Biochemist: The target is large ribosomal subunit protein bL21, from bacteria: MYAIIETGGKQYRVREGDTLYVEKLPAGAGETVEADRVLAVIKDGEVMIGTPSVENAKVFLKVERHGRGKKIIVYKYKPKKNYRRKKGHRQPFSRVTVEKIEA

The starting antibody Fv, numbered sequentially along each chain, is: VH: EVQLVQSGAEVKKPGSSVKVSCKASGGSSDVVVFSWVRQAPGQGLEWMGGILPQMGLANYAQKFQGRVTITADESTSTAYMELSSLRSEDTAVYYCARYAQEGKKVTVSWGQGTLVTVSS VL: NFMLTQPHSVSESPGKTVTISCTRSSGNMKIYDVYWYQQRPGSAPTTVIYRNTNRLSGVPDRFSGSIDSSSNSASLTISGLKTEDEADYYCQSLDRKRAQYVFGGGTKLTVL

The two are predicted to dock like this:
């Protein structure tokens, strides 16, 4: 069984026990938070896609630690209103373990 | 507001396939799902399937499993539905719908529909 | 097998209130979100209500959705009926066993 979750504007394919790096979550290390949205659940070959979220599906993420990514240089240019680089000097993140998928 | 423009009407023979396109113009969102819905003449709406384009993940109603393929091209903001082994009962208007979410706000747009006629 | 049952037709006079029901054949309506769609003659559908009670942008506040757990049903209520409300109305919900969405049979609303 796996799920597609959305947090911090990004989508992740997750299974219970997976470790991943996501946008910094509002919880402290050792705490568990629910993912913002579950977009799909795949179980026993059966696919369920939300409209746009899957009803009653929940994914719980245990925050292991927080940190900041590598420092980046931000350049401005004349885009079609789209500033592609993530702003900030170092991107805050949370390292999380997928504790539970309830589907 | 995002507008969906579908490909034009088609006349098909039994046993052939049809591929309908649905191009979204404008906006991006945190989450987008496309659904395909059909309506036979004088009948109600029938859900065919959907796709989560960013993950390339599709699901299908059991009735169409094995005959329908739903895909998307993110570079052109276009979803596709291909229905194979066409029969006369597949004559219908085929609609796409786009469900989008940005923050807590959900928006839904519908295409104009594509008439597919299956006849000898 | 799994069905969403709607009345085939309803009618009411302008300015009055009408309620269109949608009943699940199995599973709890309280658990599975209900969507409501409007289709005027000759037009593509539009979405009126998402997730039981939420109106889409541009939908008049005289449209409302509700859930009745005791009857295992959802309702679309239209108050202050206008002639422009004459349309077919569909509910939609999840068939959890088959992991697919299902529409109700549709309700033709006539405004006399």
């Amino acid at each position: 069984m796996y799920a597609i979750i959305e947090t911090g504007g990004k989508q992740y394919r997750v299974r219970e026990g997976d470790t991943l790096y996501v946008e910094k979550l509002p919880a402290g290390a050792g705490e568990t938070v629910e993912a913002d949205r579950v977009l799909a659940v795949i179980k026993d070959g059966e696919v369920m896609i939300g409209t746009p979220s899957v009803e009653n599906a929940k994914v719980f993420l245990k925050v292991e630690r927080h940190g900041r990514g590598k420092k980046i240089i931000v350049y401005k240019y004349k885009p079609k209103k789209n500033y592609r680089r993530k702003k900030g000097h170092r991107q805050p993140f949370s390292r999380v373990t997928v504790e539970k998928i309830e589907a | 507001e995002v507008q969906l423009v579908q490909s034009g009407a088609e006349v098909k023979k039994p046993g052939s396939s049809v591929k309908v396109s649905c191009k979204a113009s404008g906006g991006s969102s945190d989450v987008v799902v496309f659904s395909w819905v059909r309506q036979a003449p004088g009948q109600g709406l029938e859900w065919m399937g959907g796709i989560l384009p960013q993950m390339g993940l599709a699901n299908y109603a059991q009735k169409f499993q094995g005959r329908v393929t739903i895909t998307a091209d993110e570079s052109t903001s276009t979803a596709y539905m291909e229905l194979s082994s066409l029969r006369s009962e597949d004559t219908a208007v085929y609609y796409c719908a786009r469900y989008a979410q940005e923050g807590k706000k959900v928006t839904v747009s519908w295409g104009q529909g594509t008439l597919v006629t299956v006849s000898s | 097998n799994f069905m969403l049952t709607q009345p085939h037709s309803v009618s009411e006079s302008p300015g009055k209130t009408v309620t269109i029901s949608c009943t699940r054949s199995s599973g709890n309506m309280k658990i599975y979100d209900v969507y409501w769609y409007q289709q005027r003659p000759g037009s593509a559908p539009t979405t009126v209500i998402y997730r039981n009670t939420n109106r889409l942008s541009g939908v008049p506040d005289r449209f409302s959705g509700s859930i009745d757990s005791s009857s295992n049903s959802a309702s679309l209520t239209i108050s202050g009926l206008k002639t422009e409300d004459e349309a077919d109305y569909y509910c939609q919900s999840l068939d959890r066993k088959r992991a697919q969405y299902v529409f109700g049979g549709g309700t033709k609303l006539t405004v006399l």

Structural biologist: All structures and binding changes here are computed predictions, not laboratory measurements.

Biochemist: Does heavy-chain M55E make a better binder than our starting baseline?

Structural biologist: No, they're predicted to be on par. Glutamate keeps methionine's contact with target Ile4 and adds a salt bridge to target Arg13, perhaps offset by the cost of partly burying a charge. Methionine stays.

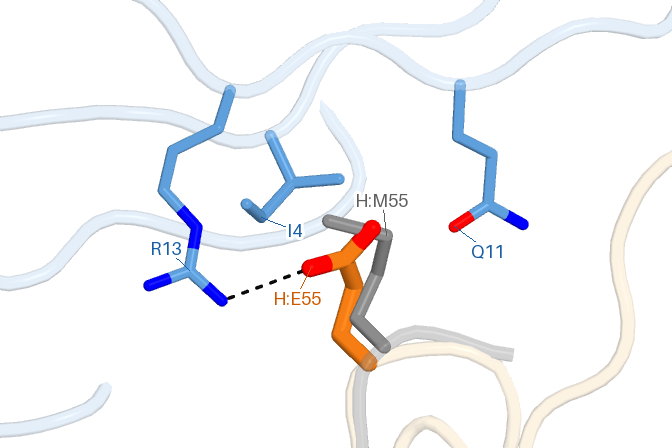
Heavy-chain M55E beside target Ile4, Gln11 and Arg13, with the old side chain gray, the new orange and the target blue. These views use one predicted model apiece and draw its polar contacts as dashes; a bond that most other predictions lack is treated as absent in the text.

Biochemist: Does heavy-chain N59V leave affinity intact?

Structural biologist: No, predicted affinity drops. Valine still rests against target Val47 and Ile49 but cannot make asparagine's hydrogen bond to the Val47 backbone, a likely reason. Heavy-chain Gln54 also loses its bond to target Gln11.

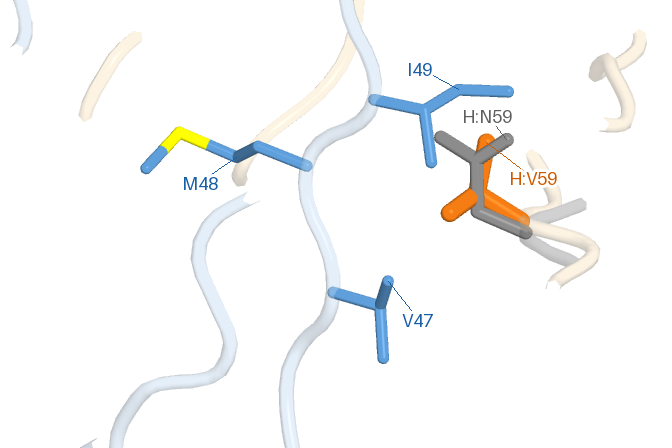
Heavy-chain N59V with target Val47 and Ile49.

Biochemist: Is heavy-chain D30S with light-chain Y101R favourable or unfavourable?

Structural biologist: Favourable in the prediction, so this mutant becomes the baseline. Where aspartate only grazed target Gln11, serine hydrogen-bonds to target Glu6 and, through its backbone, Gln11. Arginine preserves tyrosine's bond to the target Ile49 backbone and contact with Thr51, adding a salt bridge to Glu55. Both edits plausibly suit these acidic patches, but their contributions can't be separated.

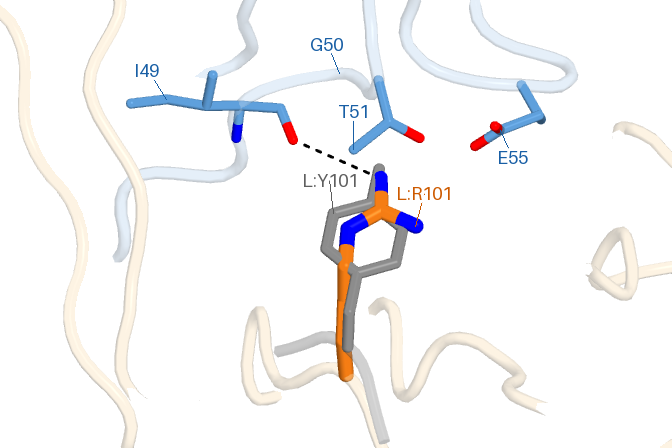
Light-chain Y101R with target Ile49, Thr51 and Glu55.

Biochemist: What should heavy-chain L52F plus M55D do to target engagement?

Structural biologist: Much weaker engagement is expected. Phenylalanine meets target Ile4, Leu39 and Ile49 as leucine did, while aspartate trades methionine's Ile4 contact for a salt bridge to target Arg13. Lost hydrophobic contact or the ring's bulk could be responsible.

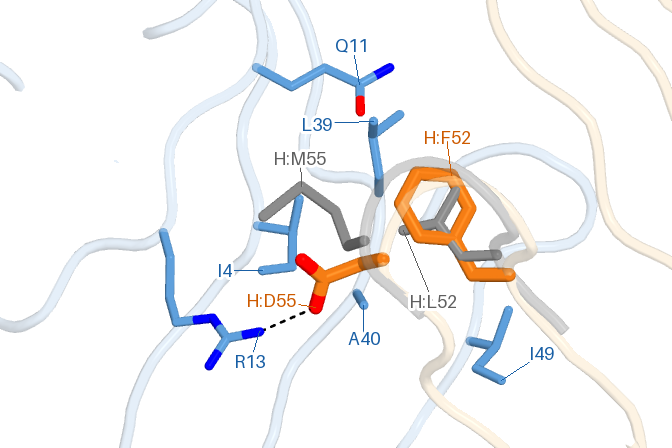
Heavy-chain L52F and M55D with target Ile4, Arg13, Leu39 and Ile49.

Biochemist: Is the mutant with heavy-chain Q101E and light-chain D33E worse than the baseline?

Structural biologist: No, modelled binding is comparable. Heavy-chain Glu101 retains contacts with target Arg37, Pro52 and Ser53 and gains a salt bridge to Arg37. Light-chain Glu33 stays against target Glu55 and now bonds to its backbone. These gains may merely replace interactions with water. Neither edit is kept.

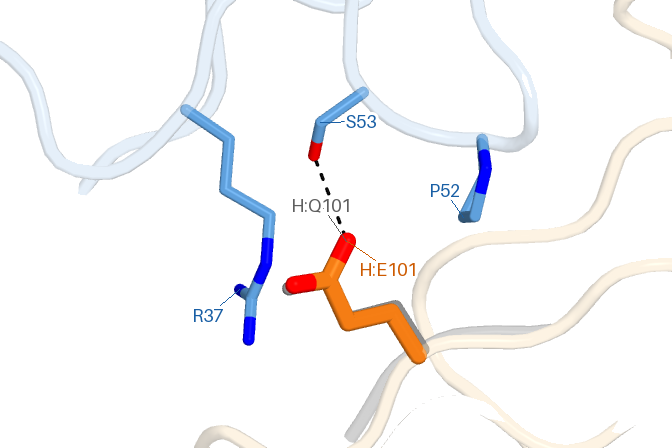
Heavy-chain Q101E with target Arg37, Pro52 and Ser53.

Biochemist: Do light-chain L94F and R101N give a better binder?

Structural biologist: No, a poorer one is predicted. Phenylalanine touches target Met48 just as leucine did, but asparagine gives up arginine's hold on target Ile49, Thr51 and Glu55. I suspect that loss, though the edits come together.

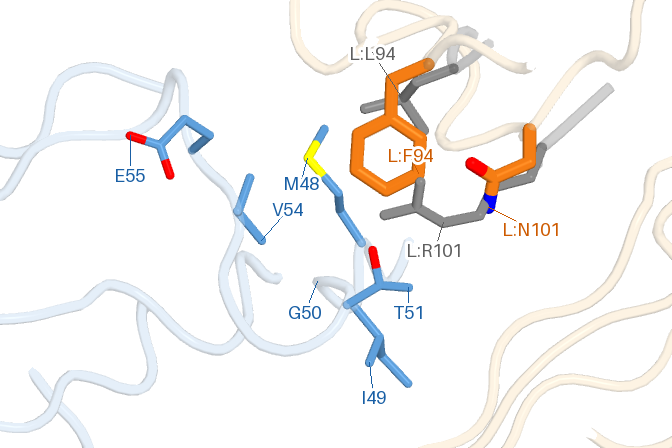
Light-chain L94F and R101N with target Met48, Ile49, Thr51 and Glu55.

Biochemist: Is affinity preserved with light-chain Y35F and R101G?

Structural biologist: No, computed affinity falls. Phenylalanine still lies against target Thr51 but, lacking the hydroxyl, loses the hydrogen bonds to Thr51 and Glu55. Glycine makes none of arginine's contacts. Either edit could loosen the grip on this target loop.

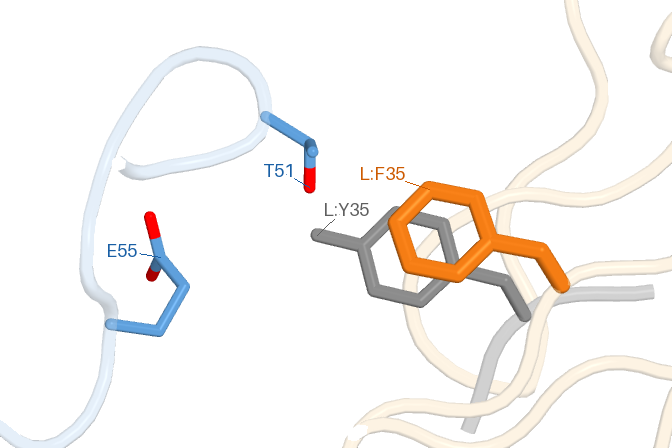
Light-chain Y35F with target Thr51 and Glu55.

Biochemist: Does heavy-chain A58L with light-chain D95V help or hurt binding?

Structural biologist: It's predicted to hurt. Heavy-chain position 58 only skims target Val47 and Ile49 either way, and light-chain position 95 has no consistent contact, so direct contacts don't explain it. Elsewhere, heavy-chain Ser30 loses its bonds to target Glu6 and Gln11.

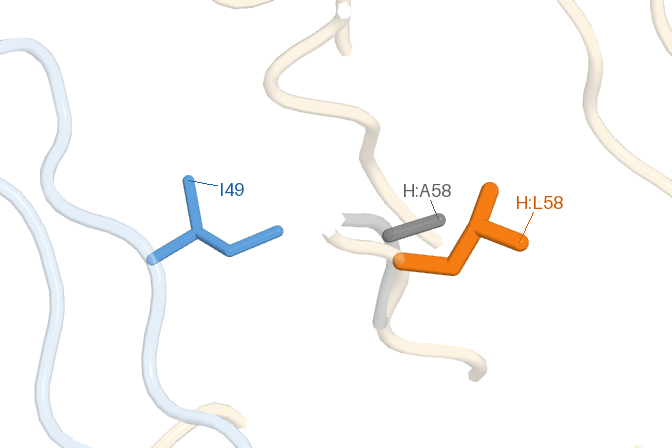
Heavy-chain A58L with target Ile49.

Biochemist: What do you expect for engagement with heavy-chain V31G?

Structural biologist: Essentially no predicted change. Valine's packing against target Leu39 gives way to glancing contacts. Nearby hydrogen bonds rearrange, including a new one from heavy-chain Gln54 to target Gln11, which may compensate. The baseline keeps valine.

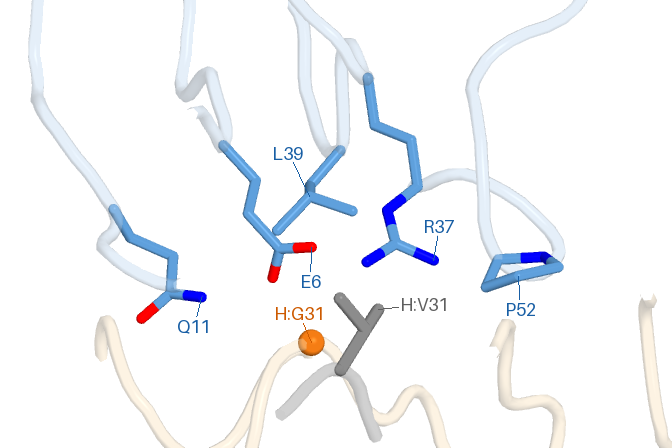
Heavy-chain V31G with target Glu6, Gln11 and Leu39.

Biochemist: Does heavy-chain L57F with light-chain R51Q bind worse than the baseline?

Structural biologist: Yes, far worse in the prediction. Phenylalanine extends leucine's contact with target Ile4 to Tyr2, Ile42 and Val47, and glutamine keeps arginine's contacts with target Ser53 and Glu55. However, heavy-chain Val33 leaves target Pro52, and heavy-chain Gln101 loses its bond to Ser53. The ring may shift the fit, or removing positive charge near Glu55 may be costly.

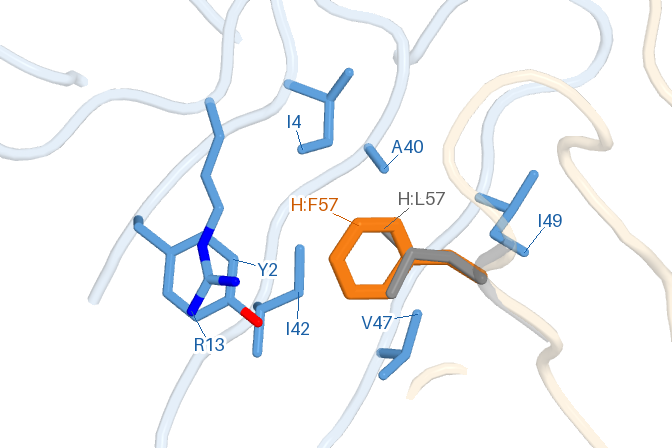
Heavy-chain L57F with target Tyr2, Ile4, Ile42 and Val47.

Biochemist: Is the heavy-chain Y99S mutant a better binder?

Structural biologist: No, it's modelled as poorer. Tyrosine covers target Thr51 and Pro52, whereas serine reaches only Thr51. Aromatic rings sit well against proline, so that loss may matter. Heavy-chain Ser30 also loses its bonds to the target.

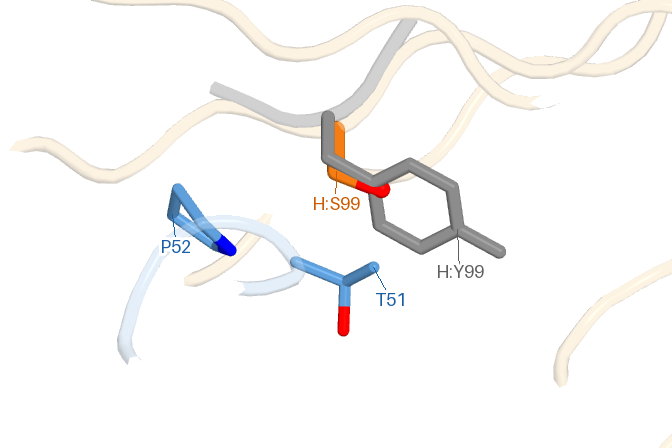
Heavy-chain Y99S with target Thr51 and Pro52.

Biochemist: Does heavy-chain M55W leave affinity unchanged?

Structural biologist: No, predicted affinity increases, making this the baseline. Methionine contacted target Ile4; tryptophan spreads across Ile4, Gln11, Tyr12 and Arg13 and hydrogen-bonds to Gln11. A broad ring with a hydrogen-bond donor seems to suit this strand surface better than the acidic side chains tried here.

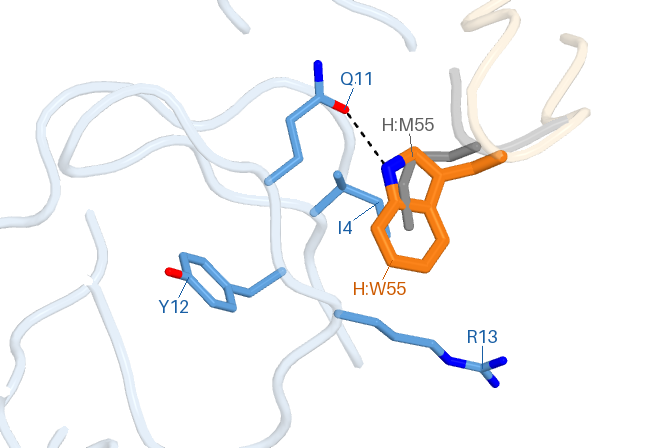
Heavy-chain M55W with target Ile4, Gln11, Tyr12 and Arg13.

Biochemist: Are heavy-chain L52D and G103E together favourable or unfavourable?

Structural biologist: Strongly unfavourable, as computed. Leucine nestled among target Ile4, Leu39 and Ile49, while aspartate hardly reaches Ile49. Heavy-chain position 103 keeps its backbone bond to target Arg37. Charge in a hydrophobic patch is the likelier cause, though neither edit is tested alone.

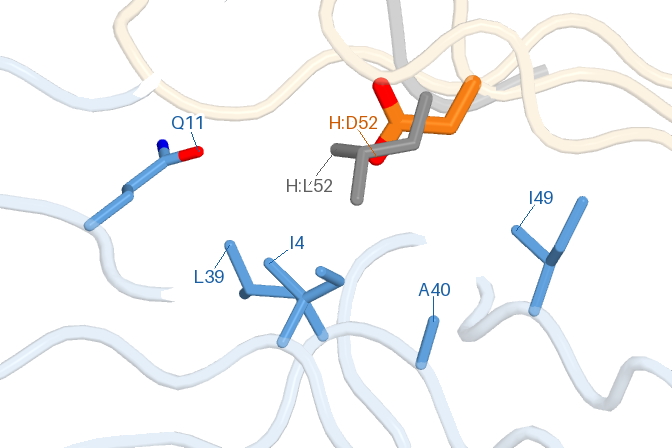
Heavy-chain L52D with target Ile4, Leu39 and Ile49.

Biochemist: How should heavy-chain V106D affect engagement?

Structural biologist: It's expected to stay about the same. Valine leaned on target Pro52, and aspartate only brushes Thr51 and Pro52. New contacts from heavy-chain Val31 and Gln101 to target Arg37 may offset the loss. The edit isn't carried forward.

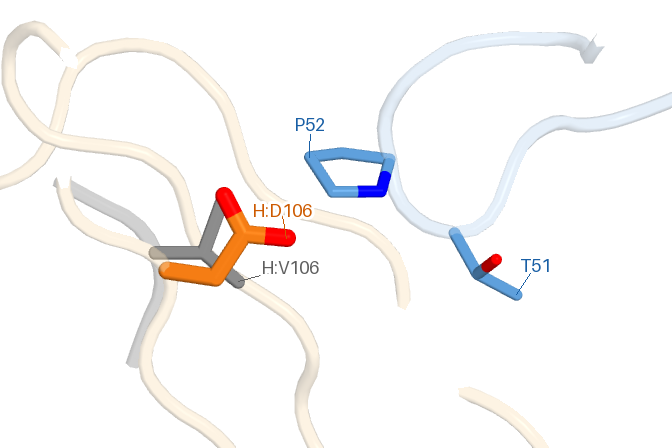
Heavy-chain V106D with target Thr51 and Pro52.

Biochemist: Is heavy-chain V31D with light-chain L56H worse at binding?

Structural biologist: No, it's predicted to be better and becomes the baseline. Aspartate keeps valine's contacts with target Glu6 and Leu39, adding a hydrogen bond to Gln11 and a salt bridge to Arg37. These may outweigh repulsion from Glu6. Light-chain position 56 makes no consistent contact before or after, though an indirect contribution remains possible.

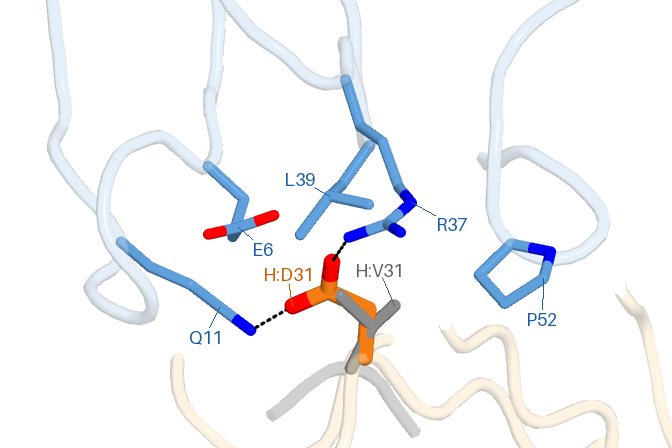
Heavy-chain V31D with target Glu6, Gln11, Arg37 and Leu39.

Biochemist: Does heavy-chain Y99R with light-chain R98P make a better binder?

Structural biologist: No, a far poorer one is predicted. Heavy-chain Arg99 keeps target Thr51 but loses Pro52, as serine did, and heavy-chain Asp31 stops contacting target Glu6 and Leu39. Light-chain position 98 only grazes target Glu46 either way, but proline could distort its loop.

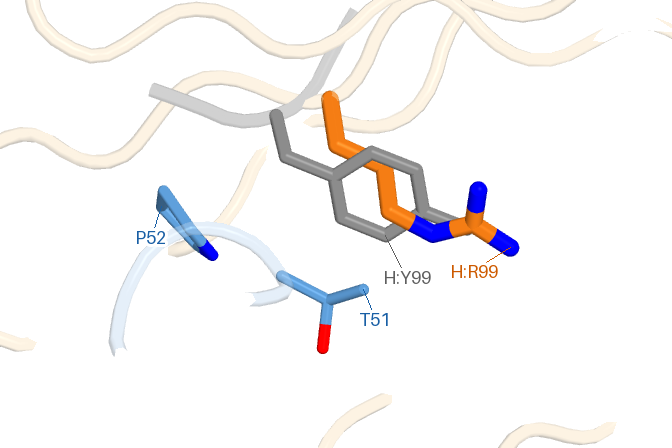
Heavy-chain Y99R with target Thr51 and Pro52.

Biochemist: Which design ranks best overall?

Structural biologist: The one carrying heavy-chain D30S, V31D and M55W with light-chain L56H and Y101R, predicted to bind far better than the start: VH: EVQLVQSGAEVKKPGSSVKVSCKASGGSSSDVVFSWVRQAPGQGLEWMGGILPQWGLANYAQKFQGRVTITADESTSTAYMELSSLRSEDTAVYYCARYAQEGKKVTVSWGQGTLVTVSS VL: NFMLTQPHSVSESPGKTVTISCTRSSGNMKIYDVYWYQQRPGSAPTTVIYRNTNRHSGVPDRFSGSIDSSSNSASLTISGLKTEDEADYYCQSLDRKRAQRVFGGGTKLTVL

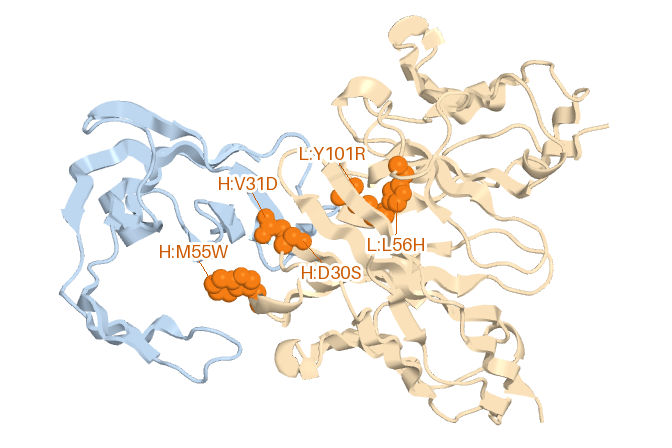
The final complex, target pale blue and binder pale orange, with side chains that differ from the start as orange spheres.

Biochemist: What does this target want from a binder?

Structural biologist: The predictions favour fitted hydrophobic cover on its strands: heavy-chain Leu52 against target Ile4 and Leu39, and heavy-chain Trp55 across target Ile4 and Gln11 to Arg13. They also favour polar partners nearby, with heavy-chain Asn59 bonding to the target Val47 backbone and probably heavy-chain Asp31 pairing with target Arg37.

On the target loop from Thr51 to Glu55, they favour a ring at heavy-chain Tyr99 and, judging from paired edits, a hydroxyl at light-chain Tyr35 and a long, positive side chain at light-chain Arg101.

They argue against removing those contacts and, more tentatively, against charge at heavy-chain position 52 or extra bulk there or at 57. An added salt bridge or a wider contact doesn't by itself ensure better predicted binding.